# Interface edits in a minibinder against human Kaiso

The binder covered a surface of the human transcriptional regulator Kaiso made up of a helix, the strand and loops that follow it, and the end of a neighbouring helix. This surface offered aromatic and aliphatic side chains for burial, bordered by polar residues and by backbone groups available for hydrogen bonding.

Target sequence: GSMESRKLISATDIQYSGSLLNSLNEQRGHGLFCDVTVIVEDRKFRAHKNILSASSTYFHQLFSVAGQVVELSFIRAEIFAEILNYIYSSKIVRVRSDLLDELIKSGQLLGVKFIAELGVPLSQ

Starting binder, a helical design of 66 residues: ETLKEFAERLFRESPDFRRLSRRDQLNFLAQVDPDNPEEFREVLSDEDFELLKRLAERAAEAEAAQ

In silico complex, binder last:
Amino acid sequence: GSMESRKLISATDIQYSGSLLNSLNEQRGHGLFCDVTVIVEDRKFRAHKNILSASSTYFHQLFSVAGQVVELSFIRAEIFAEILNYIYSSKIVRVRSDLLDELIKSGQLLGVKFIAELGVPLSQ
Amino acid sequence: ETLKEFAERLFRESPDFRRLSRRDQLNFLAQVDPDNPEEFREVLSDEDFELLKRLAERAAEAEAAQ
Repeated sequence: GSMESRKLISATDIQYSGSLLNSLNEQRGHGLFCDVTVIVEDRKFRAHKNILSASSTYFHQLFSVAGQVVELSFIRAEIFAEILNYIYSSKIVRVRSDLLDELIKSGQLLGVKFIAELGVPLSQ
Repeated sequence: ETLKEFAERLFRESPDFRRLSRRDQLNFLAQVDPDNPEEFREVLSDEDFELLKRLAERAAEAEAAQ
């Protein structure tokens, strides 16, 4: 056929990634398909290894063999809860400004790029 | 890749891993495979290896309690 008879169609669903992530966060809220428990300061956080591994270099490296329970000792539970909410929503929502330095440091240690870079000056 | 080679690669090539305190590095390694801490003997000092063994026991106990 001629080049004119072979048309290529491109389309992008701008809402797809947000909709998928929201659905995964609903699953997390109900414990559905969660395959890991992360213990921080005696709080237990159920989550999905594949989601954590895709968003955090710390978890990506850890879950090559790790079992179903892991414990973190370098982060406070309040800060981990915010990082986990970000991972499952792509958003930081109404976090107190006096927690920002701690959030950034914890994001650096967990290798969560967006959070680690929150303090990087835009003029740089 | 063996666990020994994995640990050597982390120490050599991972800035994020190197930022962790020594205790947090050992806790990480202990949780990768809590049943096989001997795999790390050759990459750690005697003192660090003994701490890693205790952390691996803790991780194995947490797993069994689930």

All structures and binding effects described here were predicted by computation, and none was measured.

In the starting model, binder helix 3 lay across target Y58, Q61, L62, V65, V70 and F74. Helices 1 and 2 met target Q61 and T57, respectively, while helix 5 and the tail ran along target G67 to E71. Below, Kaiso residues are always marked as the target's, and all others belong to the binder. Each mutant was made from the running best, initially the starting design, and compared with it.

## F28->M and D33->T

F28, in helix 3, sat against target Y58, Q61 and L62, and D33, in the following loop, touched target V65. The mutant carrying methionine and threonine at these positions ranked far worse, and it could not be placed reliably on Kaiso. A flexible methionine may have filled the site less well than a flat aromatic ring, although the two edits were not separated.

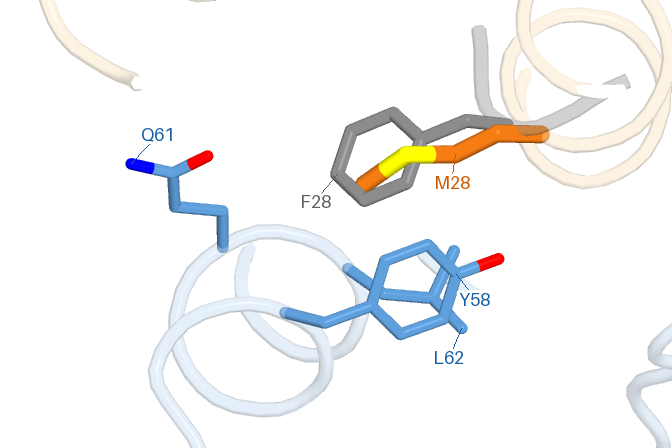
F28->M beside target Y58, Q61 and L62, with the old side chain in gray, the new one in orange and target residues in blue. These views use one predicted model apiece and draw its polar contacts as dashes; the text follows the consensus of the predictions, so the two can differ.

## Q31->L

Leucine replaced Q31 of helix 3, which rested on target V70 and hydrogen-bonded to the backbone of target E71. The edit was predicted to be deleterious, and the binding mode became uncertain. Leucine has similar bulk to glutamine but no amide, so it probably left a backbone group of the target strand without a partner.

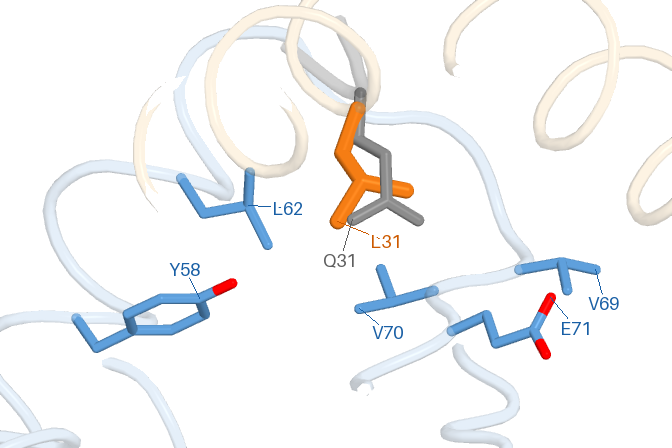
Q31->L with target Y58, L62, V69, V70 and E71.

## D24->N and Q31->H

Both edits fell in helix 3, where D24 hydrogen-bonded to target S73 and touched target F74, and Q31 engaged target V70 and E71. This mutant ranked far below the running best and gave no dependable model of the complex. Removing the aspartate charge could have weakened one polar contact, and the rigid histidine ring could have misaligned the other.

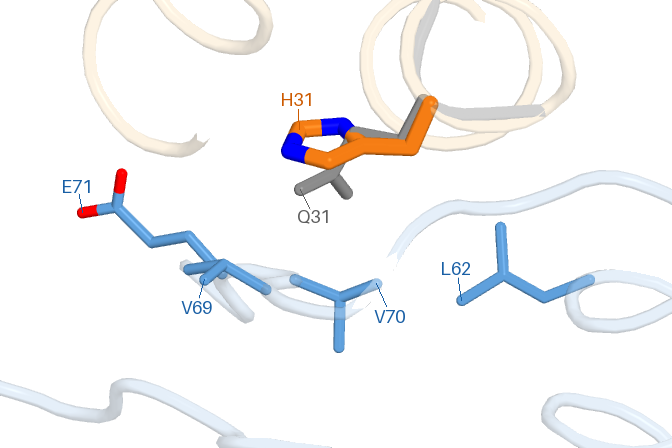
Q31->H, overlaid on the earlier design's pose, with target L62, V69, V70 and E71.

## V32->N and R58->M

V32, at the end of helix 3, touched target V65 and shared a backbone hydrogen bond with target A66. R58, in helix 5, formed a salt bridge with target E71. Changing them to asparagine and methionine was predicted to be strongly deleterious, and no trustworthy placement emerged. Either a polar amide beside the target's valine or the loss of the charge pair might have been responsible.

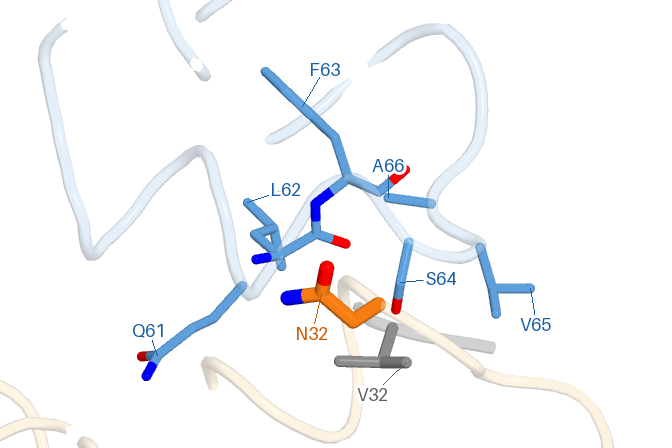
V32->N, overlaid on the earlier design's pose, with target residues Q61 through A66.

## F6->Y and L10->I

F6 and L10 of helix 1 both leaned on target Q61. With tyrosine and isoleucine in their places, the design ranked worse, and its contacts could not be assigned with confidence. Although both edits were conservative, an added hydroxyl or a branch nearer the backbone may have disturbed the seating of this helix.

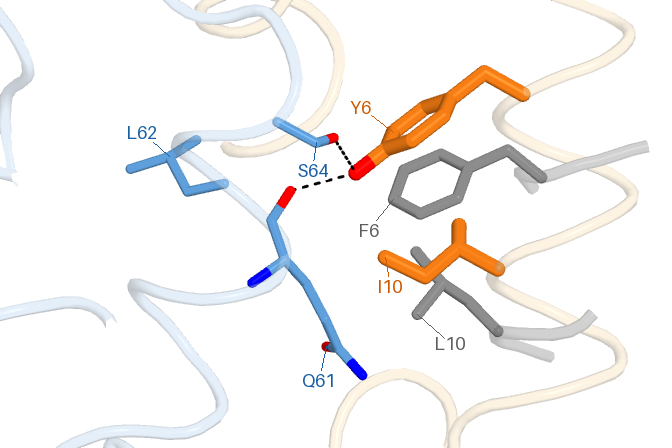
F6->Y and L10->I near target Q61, L62 and S64.

## D16->V

D16, in helix 2, made a hydrogen bond to target T57. The valine mutant ranked better and became the running best.

V16 nestled against target T57 and Y58. Elsewhere, S14 gained a hydrogen bond to target Q61, while L20 lost its contact with target L109. A small nonpolar side chain probably suited the edge of the target's tyrosine better than a carboxylate, which is costly to remove from water even when it makes a hydrogen bond.

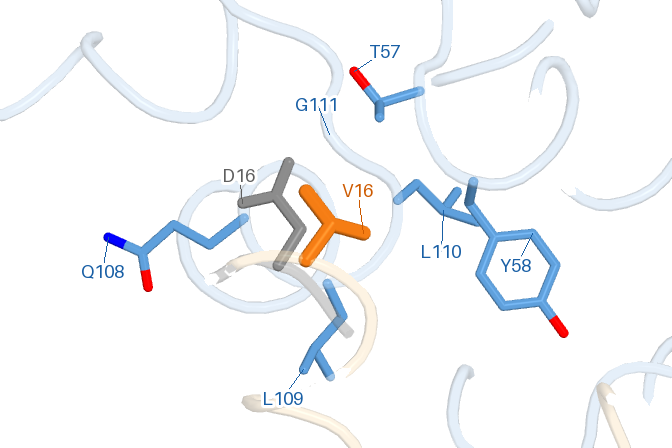
D16->V with target T57, Y58 and Q108 through G111.

## L10->N and Q31->I

Asparagine replaced L10, which lay against target Q61, and isoleucine replaced Q31, the partner of target V70 and E71. The pair ranked far worse than the running best, leaving the bound arrangement unresolved. Like leucine, isoleucine cannot make a side-chain hydrogen bond to the strand, and a polar residue at position 10 may also have loosened the packing of helix 1.

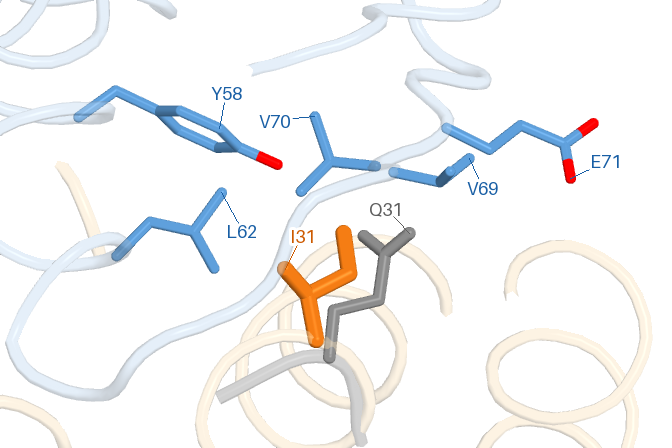
Q31->I, overlaid on the earlier design's pose, with target Y58, L62, V69, V70 and E71.

## D24->W

D24, which bonded to target S73 and adjoined target F74, was changed to tryptophan. The predicted effect was strongly deleterious, and the binder had no well-defined position on the target. The large indole probably crowded this target loop while giving up the carboxylate's hydrogen bond, so a nearby aromatic residue did not imply room for another.

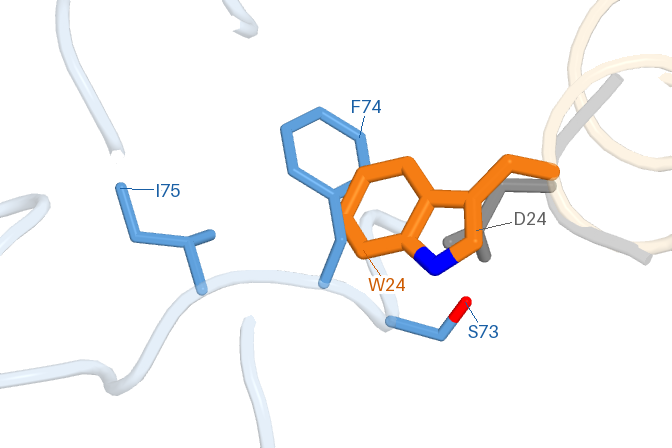
D24->W, overlaid on the earlier design's pose, with target S73, F74 and I75.

## Q31->N and D33->N

Asparagine was placed at both Q31, which contacted target V70 and E71, and D33, which touched target V65. The combination was predicted to be neutral and was not carried forward.

N31 preserved the contact with target V70 and the hydrogen bond to the backbone of target E71, whereas N33 made no persistent contact. In this setting a shorter amide apparently could stand in for glutamine, although opposing effects of the two edits could not be excluded.

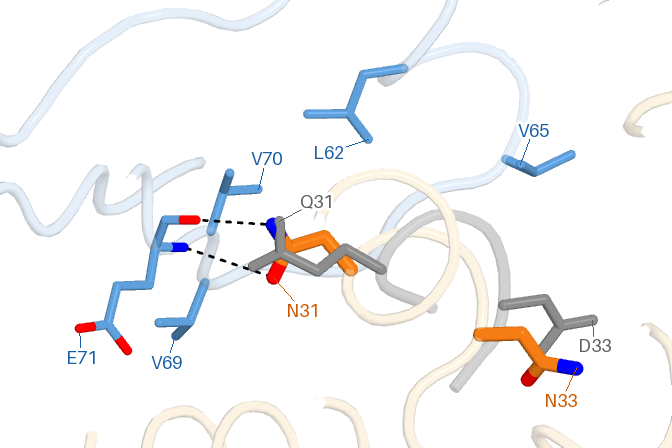
Q31->N and D33->N with target L62, V65, V69, V70 and E71.

## L3->M and N27->F

L3, in helix 1, had no lasting contact with Kaiso, while N27, in helix 3, hydrogen-bonded to the backbone of target E71. Introducing methionine and phenylalanine was predicted to be beneficial, and both joined V16 in the running best.

F27 lay over target E71 and S73, M3 grazed target V65, and E63 gained a packing contact with target V69. The surface covered by the ring may have outweighed the lost hydrogen bond, but neither edit was tested alone.

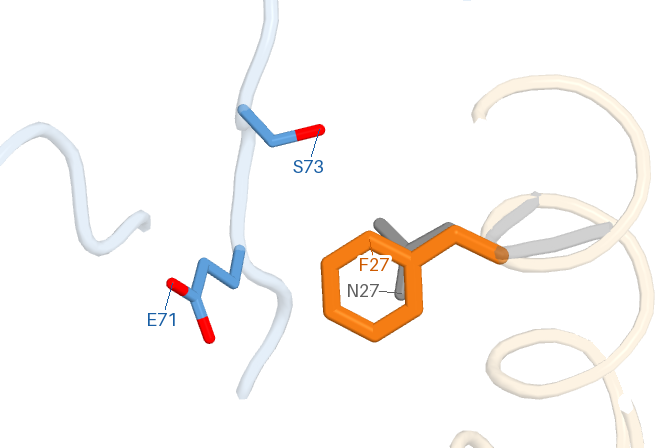
N27->F beside target E71 and S73.

## L10->Y and L20->I

Tyrosine replaced L10, next to target Q61, and isoleucine replaced the loop residue L20, which fitted against target Y58 and F74. The mutant ranked far worse, and its docking was too uncertain to interpret. Tyrosine may have been too bulky at position 10, or isoleucine may have had an unsuitable shape for the two target rings.

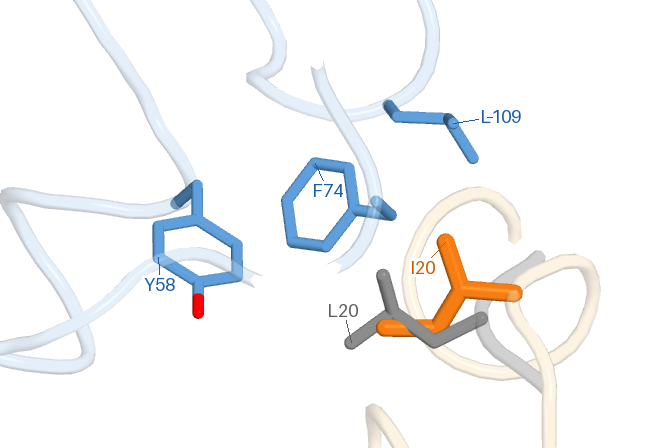
L20->I, overlaid on the earlier design's pose, with target Y58, F74 and L109.

## V32->A and A62->L

V32, in contact with target V65, was trimmed to alanine. A62 of helix 5, which only brushed target I39 and V69, was enlarged to leucine. This mutant ranked better, and both edits were kept in the running best.

A32 still touched target V65, against which M3 and F6 now also settled, and the binder's L62 reached target E71. F27 lost its contact with target S73, and E63 lost both its packing and its hydrogen bond with target Q68. The smaller residue may have let helix 1 close around the target's valine while leucine filled space beside the strand, though their separate contributions remained unknown.

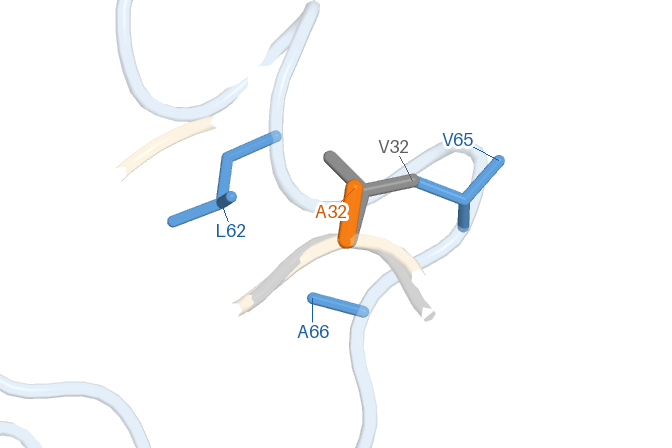
V32->A with target L62, V65 and A66.

## Q31->N

Q31, still resting on target V70 and bonded to the backbone of target E71, was shortened to asparagine with no accompanying edit. The result ranked far worse than the running best.

N31 kept both interactions, but A32 lost target V65, R19 of helix 2 lost target L109, and F27 regained target S73. The shorter side chain may have shifted the binder in order to reach the strand. Because the same edit had been neutral alongside D33->N in an earlier design, its cost seemed to depend on the surrounding sequence.

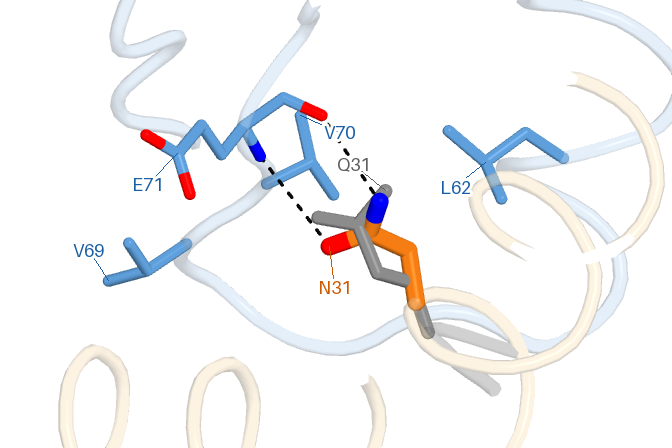
Q31->N with target L62, V69, V70 and E71.

## Q31->N and D35->K

The same shortening of Q31, beside target V70 and E71, was combined with a charge reversal at D35, a loop residue with no stable target contact. The mutant was predicted to be deleterious.

N31 held its partners and F27 regained target S73, but A32 parted from target V65 and V16 from target G111, again suggesting a shifted binder. K35 did not engage Kaiso, so the contacts did not explain why the penalty was milder than for Q31->N alone.

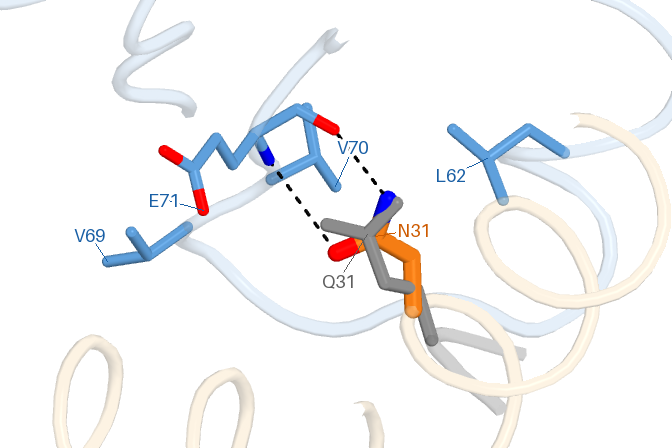
The Q31->N edit of this pair, near target L62, V69, V70 and E71.

## Q31->N and E57->A

Here asparagine at Q31, the contact for target V70 and E71, came with alanine at E57, a helix 5 residue that made no regular contact with Kaiso. The design ranked far worse.

A57 stayed out of the interface, and N31 retained the strand contacts. Once more V16 lost target G111 and A32 lost target V65, while F27 picked up target S73. The recurring pattern pointed to the shorter amide as the likely cause.

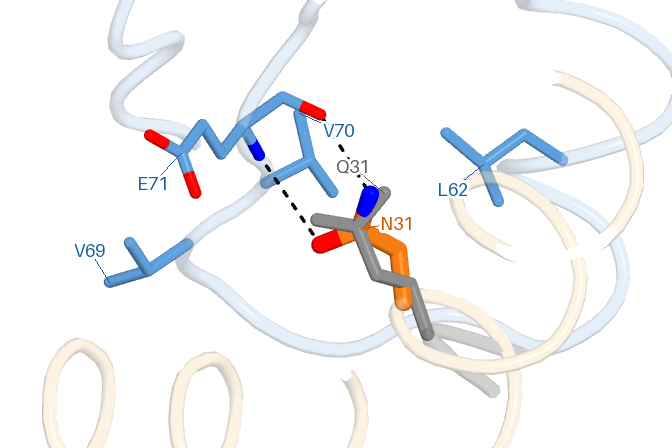
Q31->N among target L62, V69, V70 and E71.

## E61->A

E61, in helix 5, had no sustained contact with the target and was changed to alanine. The mutant ranked about level with the running best, which was retained. A61 found no partner either, consistent with a position that contributed little to the interface.

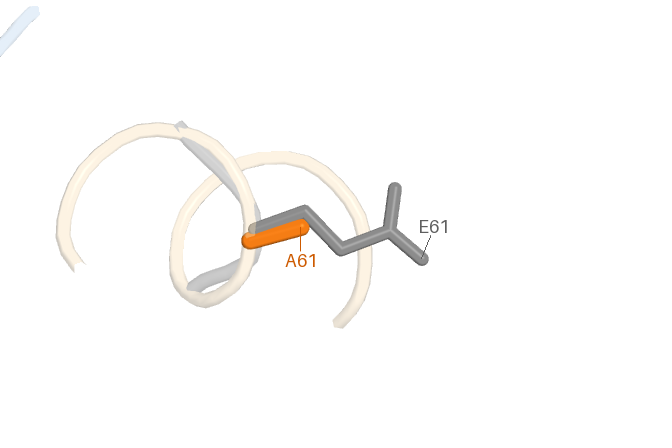
E61->A, with no target residue near enough to be drawn.

## T2->S

Serine replaced T2, an N-terminal loop residue that did not consistently touch Kaiso. The edit was predicted to be neutral and was not adopted. S2 likewise remained unengaged, so removing a methyl group here presumably changed little.

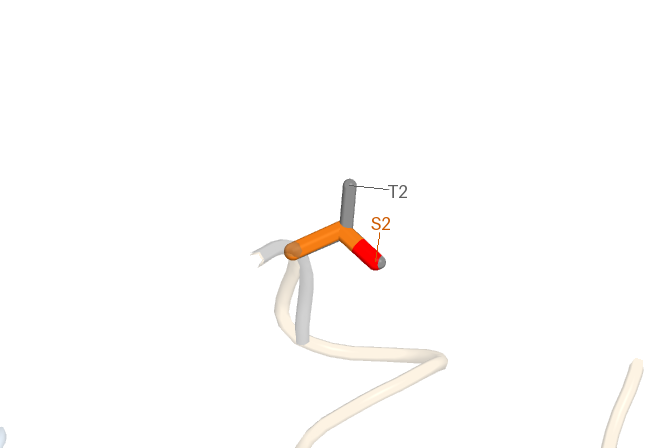
T2->S, with no target residue within drawing distance.

## T2->S and Q31->N

Serine at T2, outside the interface, was paired with asparagine at Q31, which met target V70 and the backbone of target E71. Together they were predicted to be strongly deleterious.

S2 made no lasting contact, and N31 kept those of glutamine. F27 regained target S73, while V16 and A32 lost target G111 and V65, respectively. Since each edit had been tested alone on this running best, the loss could reasonably be attributed to Q31->N.

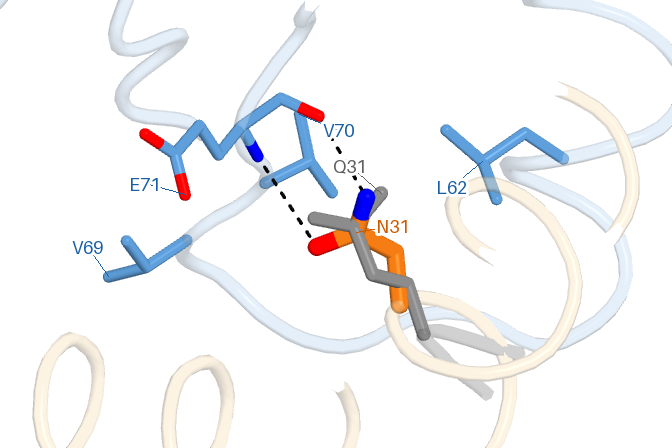
Q31->N facing target L62, V69, V70 and E71.

## The design carrying L3->M, D16->V, N27->F, V32->A and A62->L

The best design overall combined these five edits. It ranked far better than the starting design, and its interface was predicted with confidence.

Final binder sequence: ETMKEFAERLFRESPVFRRLSRRDQLFFLAQADPDNPEEFREVLSDEDFELLKRLAERAAELEAAQ

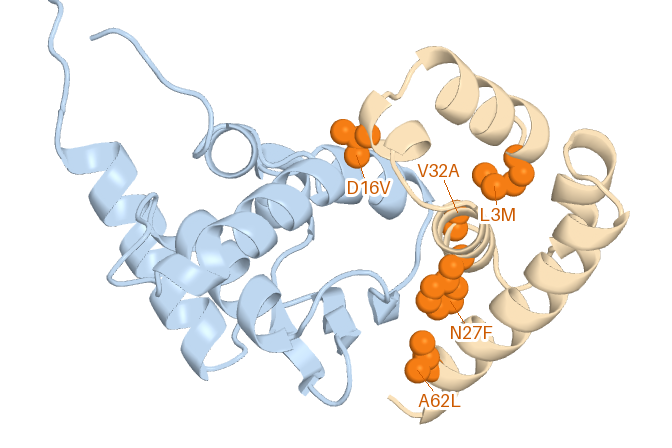
The whole final complex, with Kaiso in pale blue, the binder in pale orange and the side chains that differ from the start as orange spheres.

## What the predictions favored on this surface

The predictions favored a central helix with a nonpolar middle and well-fitted polar anchors. F28 supplied an aromatic ring for target Y58, Q61 and L62, and D24 a small hydrogen-bonding group for target S73. Position 31 was best served by glutamine, reaching the backbone of target E71. Mutants with leucine, isoleucine or histidine there all ranked lower, and asparagine was tolerated only alongside D33->N in an earlier design.

Around this core, the better designs added nonpolar coverage: valine at 16 against target T57 and Y58, phenylalanine at 27 and leucine at 62 against target E71, and a small alanine at 32 sharing target V65 with M3 and F6. Only the valine's benefit was isolated. These designs also kept L10 on target Q61, L20 on target Y58 and F74, and the R58 salt bridge to target E71, although the evidence for those residues, as for F6 and F28, came from paired edits.

The predictions argued against a bulky residue at 24, against removing or shortening the amide side chain at 31 and, less certainly, against polar residues at 10 and 32. Small edits away from the interface, at 2 and 61, offered no predicted gain.